# Mutating a helical minibinder against a bacterial 7-cyano-7-deazaguanine reductase

The target was a bacterial NADPH-dependent 7-cyano-7-deazaguanine reductase, and the binder an 82-residue minibinder. All structures and binding effects described here were computed, and none was measured.

Target sequence: MLQFWPRSTRTITDRPRRSHSDMSTLETFPNPQPGRDYEIAIRCPEFTSVCPKTGLPDFGEIRITYVPDARCLELKSLKYYLIDFRNKGIFYEAVTNQILEDLVAACHPRRMTVVGDFSVRGGIATTVTATYPSAHPHRA

Starting design: MSEETRKILDELVKEAKELIKKLETEDPREVFEEFKKLMIRYGEEAERRGFPEEDKKEVFKMLLREYYRELLRKDEELEKRR

The starting design met the target with its second and third helices. From helix 2, Phe32, Lys36, Met39 and Ile40 gathered around the target's Phe59. On helix 3, Phe60 and Leu64 covered the target's strand residues Leu56, Pro57 and Thr48, while Tyr68 hydrogen-bonded to the target's Thr48 and Glu46 backbone. Farther along, the binder's Leu72 rested on the target's helical Tyr80 and Ile83, and its Asp75 and Glu79 paired with the target's Lys79 and Lys76.

## 1. G43E + E58D

With G43E + E58D, predicted binding was reduced, and no reliable pose emerged. The binder's Gly43 had grazed the target's Leu56, whereas Glu58 had no stable contact. A charged side chain may have fitted poorly beside that leucine, though the uncertain structure could not confirm this.

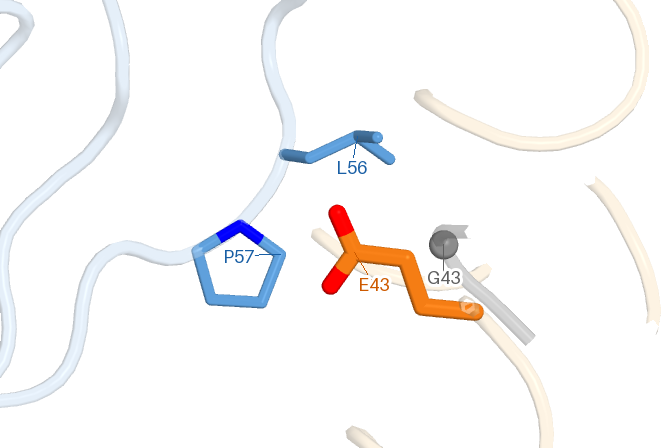
G43E near the target's Leu56 and Pro57, with the old side chain gray, the new one orange and target residues blue. The close-ups each come from a single predicted structure, whose polar contacts are dashed; the text follows the consensus of the predictions, so the two can differ.

## 2. F32W + E53P + R65D

F32W + E53P + R65D improved predicted binding. On helix 2, Trp32 kept the phenylalanine's packing against the target's Glu46 and Phe59 and added a hydrogen bond to the target's Pro45 backbone, something an indole NH can do and a phenyl ring cannot. On helix 3, Asp65 replaced an arginine that had brushed the target's like-charged Arg86, forming a salt bridge with it and a hydrogen bond to neighboring Asn87. Pro53 gave up the glutamate's contact with the target's Thr54. The new polar contacts plausibly drove the gain, and all three mutations were carried forward.

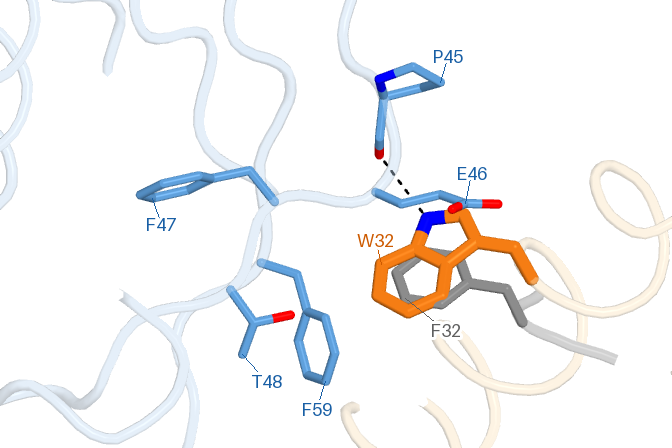
F32W beside the target's Pro45, Glu46 and Phe59.

## 3. E44M + E47D

Compared with design 2, E44M + E47D was a poorer predicted binder. The binder's Glu47 had lain against the target's Thr54 and Leu56, but the shorter aspartate hardly reached Leu56. Met44 lost a faint contact with the target's Arg121 and Gly122, and the pose moved. Lost reach at position 47 was one likely cause.

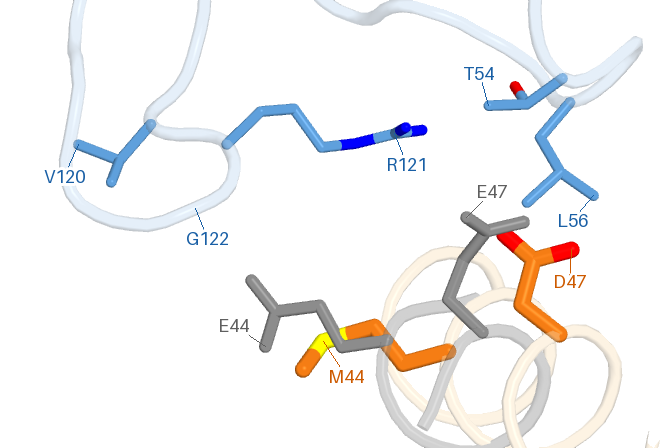
E47D and E44M with the target's Thr54, Leu56, Arg121 and Gly122.

## 4. M39L + L71I

Predicted binding was essentially unchanged by M39L + L71I. Leu39 touched the target's Phe59 as methionine had, and Ile71 lost only marginal contacts. In a shifted pose, the binder's Tyr67 gained a hydrogen bond to the target's Glu46, while its Leu64 left the target's Phe59. Design 2 remained the best so far.

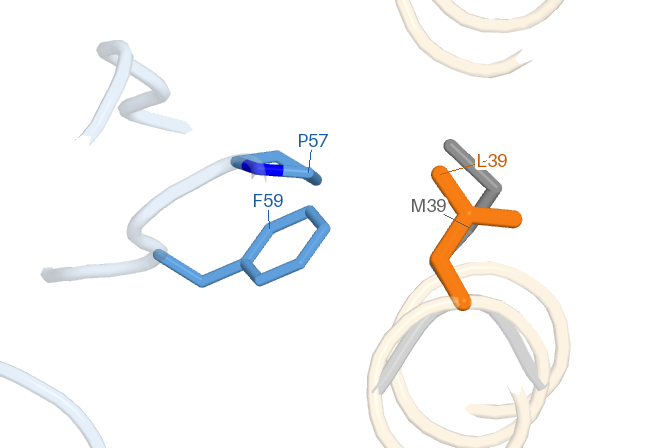
M39L near the target's Pro57 and Phe59, with the old binder laid onto the new pose.

## 5. K57N + M62R

K57N + M62R gave a better predicted binder, and both mutations were kept. On helix 3, Asn57 sat against the target's Gly55 as lysine had, and position 62 had no lasting contact before or after. The binder's Lys56 gained a hydrogen bond to the target's Thr54 backbone, so the benefit may have been indirect.

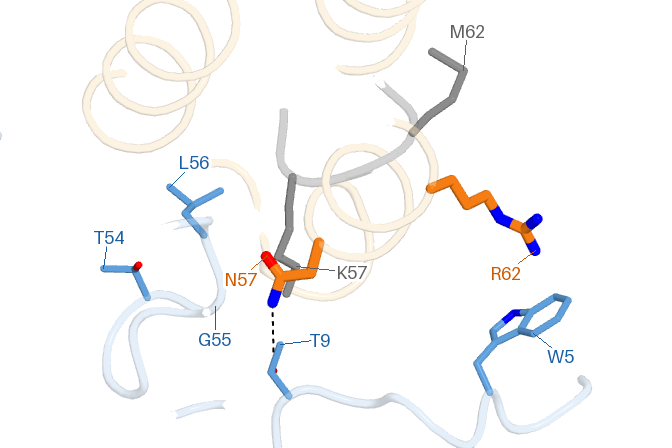
K57N and M62R with the target's Thr54, Gly55 and Leu56.

## 6. I40F + Y68H

Predicted binding fell sharply from design 5 with I40F + Y68H. The binder's His68 still touched the target's Ile83 and Arg86 but lost the tyrosine's hydrogen bonds to the Glu46 backbone and Thr48. Histidine was probably too short to span from the target's helix to its strand. The binder's Phe40 added contact with the target's Ser119, and its Glu76 paired with the target's Lys76, without rescuing the design.

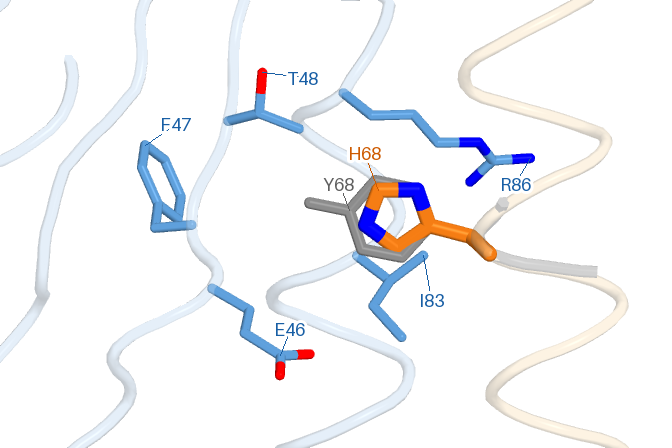
Y68H among the target's Glu46, Thr48, Ile83 and Arg86.

## 7. N57Q + R62K

The conservative pair N57Q + R62K reduced predicted binding. The binder's Gln57 still met the target's Gly55, and Lys62 stayed clear of the target. The pose shifted, and the binder's Lys56 lost its hydrogen bond to the target's Thr54, but the contacts offered no firm explanation.

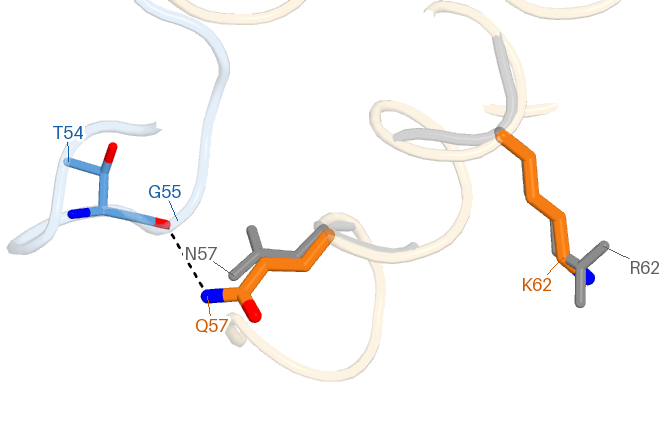
N57Q and R62K with the target's Thr54 and Gly55, the old binder laid onto the new pose.

## 8. W32R + L71N

W32R + L71N was a poorer predicted binder. The binder's Arg32 formed a salt bridge with the target's Glu46, and its Asn71 hydrogen-bonded to the same residue. Gone, however, were the tryptophan's packing on the target's Phe59 and its bond to the Pro45 backbone. Polar contacts with Glu46 apparently could not replace the ring.

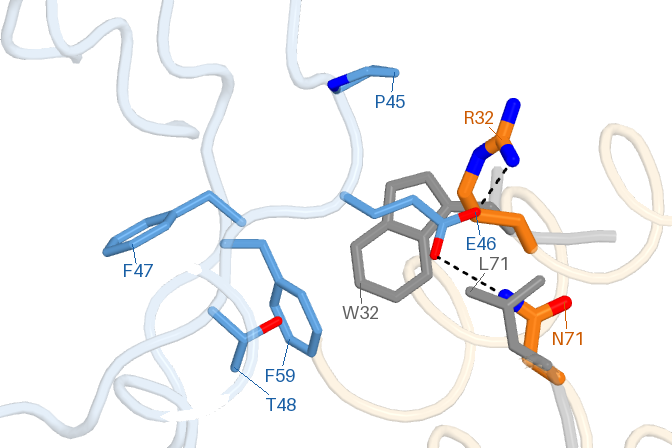
W32R and L71N around the target's Pro45, Glu46 and Phe59.

## 9. M39E + L71Y + L72I

M39E + L71Y + L72I greatly reduced predicted binding and left the binder's placement uncertain. Its Met39 had rested on the target's Phe59 and its Leu72 on the target's Tyr80 and Ile83, while Leu71 was peripheral. Charge in the hydrophobic cluster was a plausible culprit, but the effects could not be separated.

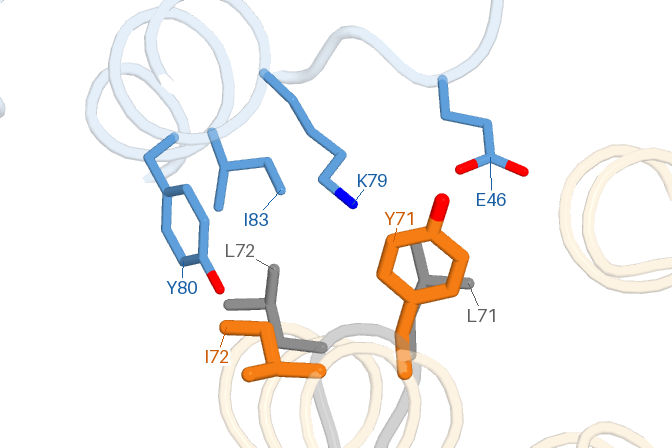
L72I and L71Y near the target's Glu46, Tyr80 and Ile83, with the variant laid onto the earlier design's pose.

## 10. E47D + E79D

Shortening two glutamates with E47D + E79D reduced predicted binding. The binder's Asp79 kept the salt bridge to the target's Lys76 but no longer packed against it. As in design 3, Asp47 only skimmed the target. Glutamate's extra methylene seemed useful for packing, independently of its charge.

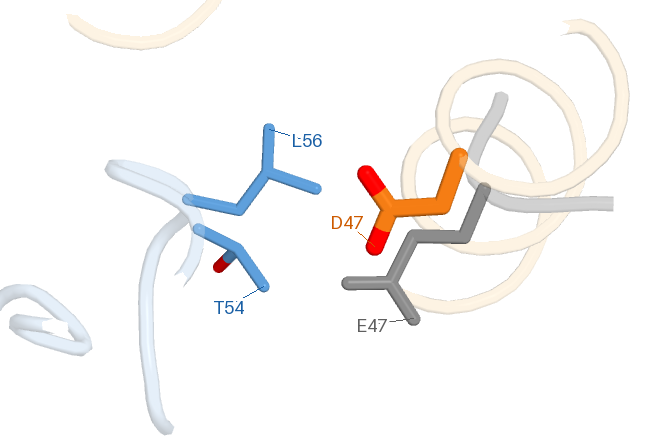
E47D beside the target's Thr54 and Leu56.

## 11. D65S + L72S + E76L

D65S + L72S + E76L made a much poorer predicted binder, with no dependable pose. The serines removed both the charge that paired with the target's Arg86 and the hydrophobic bulk covering its Tyr80 and Ile83. Either loss could have mattered, whereas the binder's Glu76 had only grazed that tyrosine.

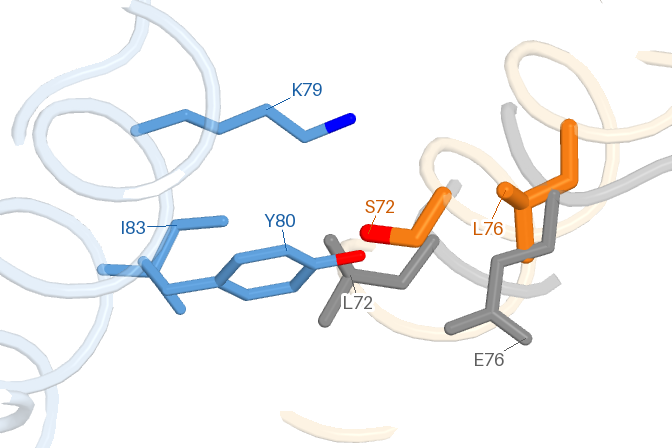
L72S and E76L near the target's Lys79, Tyr80 and Ile83.

## 12. F60M + K61L

With F60M + K61L, predicted binding was strongly reduced. The binder's Met60 reached the target's Pro57 but not Leu56, both of which phenylalanine had covered. Leu61 traded the lysine's contact with the target's Asn87 for glancing ones. The pose shifted, with some contacts gained but hydrogen bonds to the target's Thr54 and Asn87 lost. Removing the broad aromatic face may have loosened the middle of the interface.

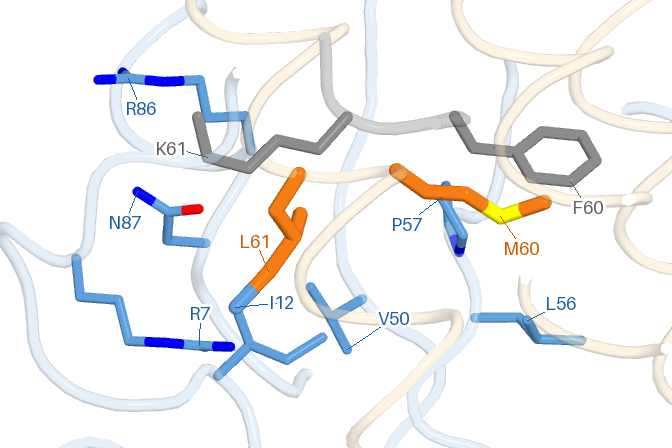
K61L and F60M with the target's Val50, Leu56, Pro57 and Asn87.

## 13. W32F + K61L + L72I

Predicted binding was reduced for W32F + K61L + L72I. The binder's Phe32 kept the tryptophan's packing but lacked its hydrogen bond to the target's Pro45, again suggesting that the indole mattered. Ile72 preserved the leucine's contacts. As the pose moved, Leu61 met the target's Val50, and the binder's Asp65 lost its bond to the target's Asn87.

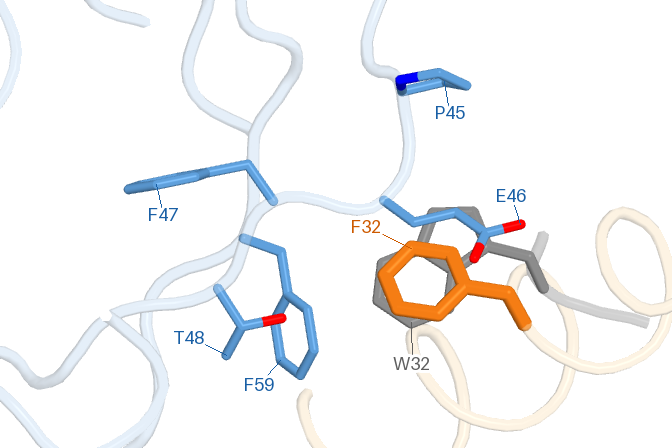
W32F beside the target's Pro45, Glu46 and Phe59.

## 14. K36V + I40E + N57I

K36V + I40E + N57I left predicted binding about level with design 5 and was not kept. The binder's Val36 and Glu40 both still touched the target's Phe59, with Glu40 also hydrogen-bonding to its Ser119. Ile57 stayed on the target's Gly55, although the pose changed and the bond from the binder's Lys56 to the target's Thr54 disappeared. Either these positions were tolerant or the effects canceled.

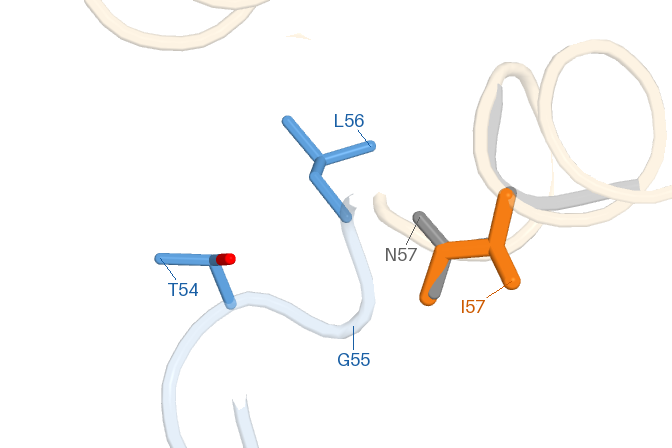
N57I near the target's Thr54, Gly55 and Leu56, with the old binder laid onto the new pose.

## 15. R29H + K61L

R29H + K61L improved predicted binding, and both mutations were carried forward. Position 29, on helix 2, had no steady contact either way. Leu61 left the target's Asn87 for its Pro57, a suitable nonpolar partner. The binder resettled, bringing Trp32 against the target's Thr48 and giving Tyr68 a hydrogen bond to that residue's backbone, while bonds to the target's Thr54 and Asn87 were lost. K61L had also appeared in designs 12 and 13, so their accompanying mutations may have caused those declines, although a contribution from His29 here could not be excluded.

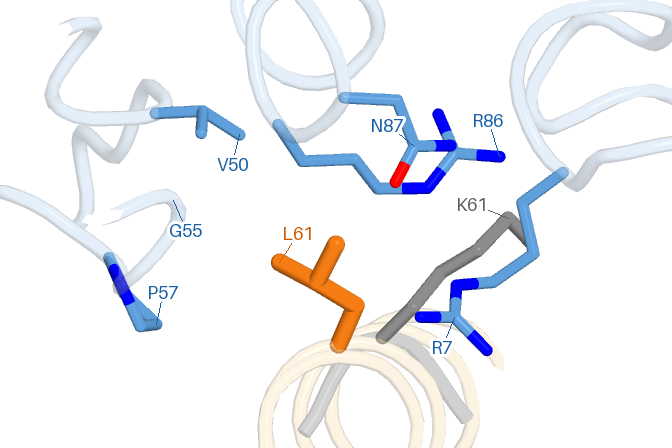
K61L among the target's Val50, Pro57 and Asn87.

## 16. K14R + F60H

Against design 15, K14R + F60H was a far poorer predicted binder. Position 14, on helix 1, made no stable target contact. The binder's His60 still touched the target's Leu56 and Pro57, but its Tyr68 lost the bond to the target's Thr48 backbone and its Leu72 left the target's Lys79. Together with design 12, this suggested that the site needed a large nonpolar ring.

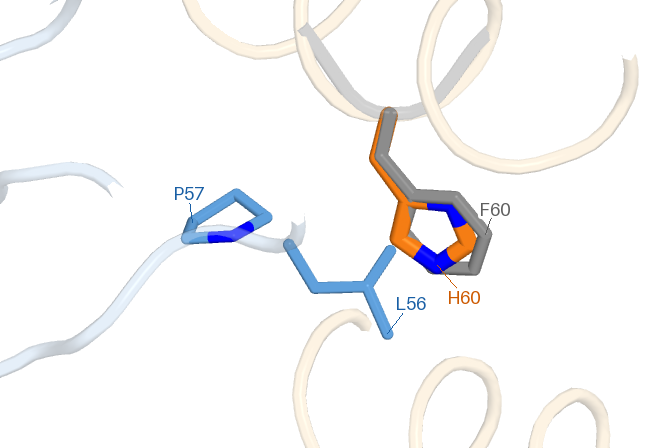
F60H against the target's Leu56 and Pro57, with the old binder laid onto the new pose.

## The final design

Design 15 was the best overall, carrying R29H + F32W + E53P + K57N + K61L + M62R + R65D. It was a much better predicted binder than the start, with a confidently modelled interface. In the final model, its Asn57 hydrogen-bonded to the target's Thr54 and Gly55 backbone, and its Arg69 paired with the target's Asp14.

Final sequence: MSEETRKILDELVKEAKELIKKLETEDPHEVWEEFKKLMIRYGEEAERRGFPPEDKNEVFLRLLDEYYRELLRKDEELEKRR

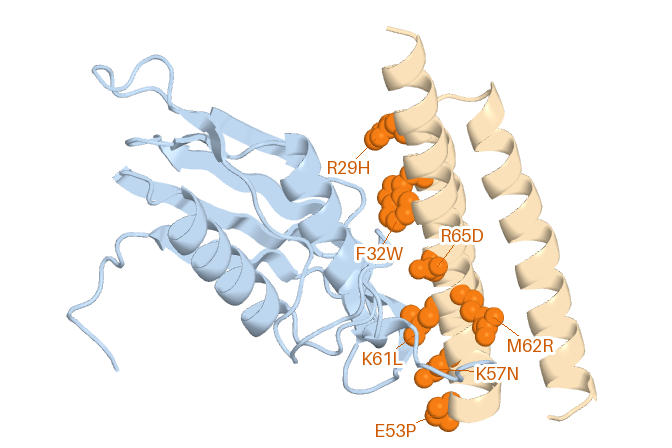
The final complex, with the target pale blue, the binder pale orange and side chains that differ from the start as orange spheres.

## What this target wants from a binder

The predictions favored nonpolar cover over the target's Leu56, Pro57 and Phe59, supplied by the binder's Phe60, Leu61, Leu64 and a methionine or leucine at position 39. They also favored aromatics that could both pack and hydrogen-bond: Trp32 at the target's Pro45 and Phe59, and Tyr68 between the target's Thr48 and Ile83. Around this core, the preferred designs had an acid at position 65 facing the target's Arg86, leucine at 72 on the target's Tyr80 and Ile83, and full-length glutamates at 47 and 79.

Because mutations were always combined, these preferences remain inferences. The predictions argued against replacing the binder's aromatics at 32, 60 and 68, shortening its Glu47, or putting charge at 39 or 43. New polar contacts at the rim did not appear to make up for a weakened aromatic core.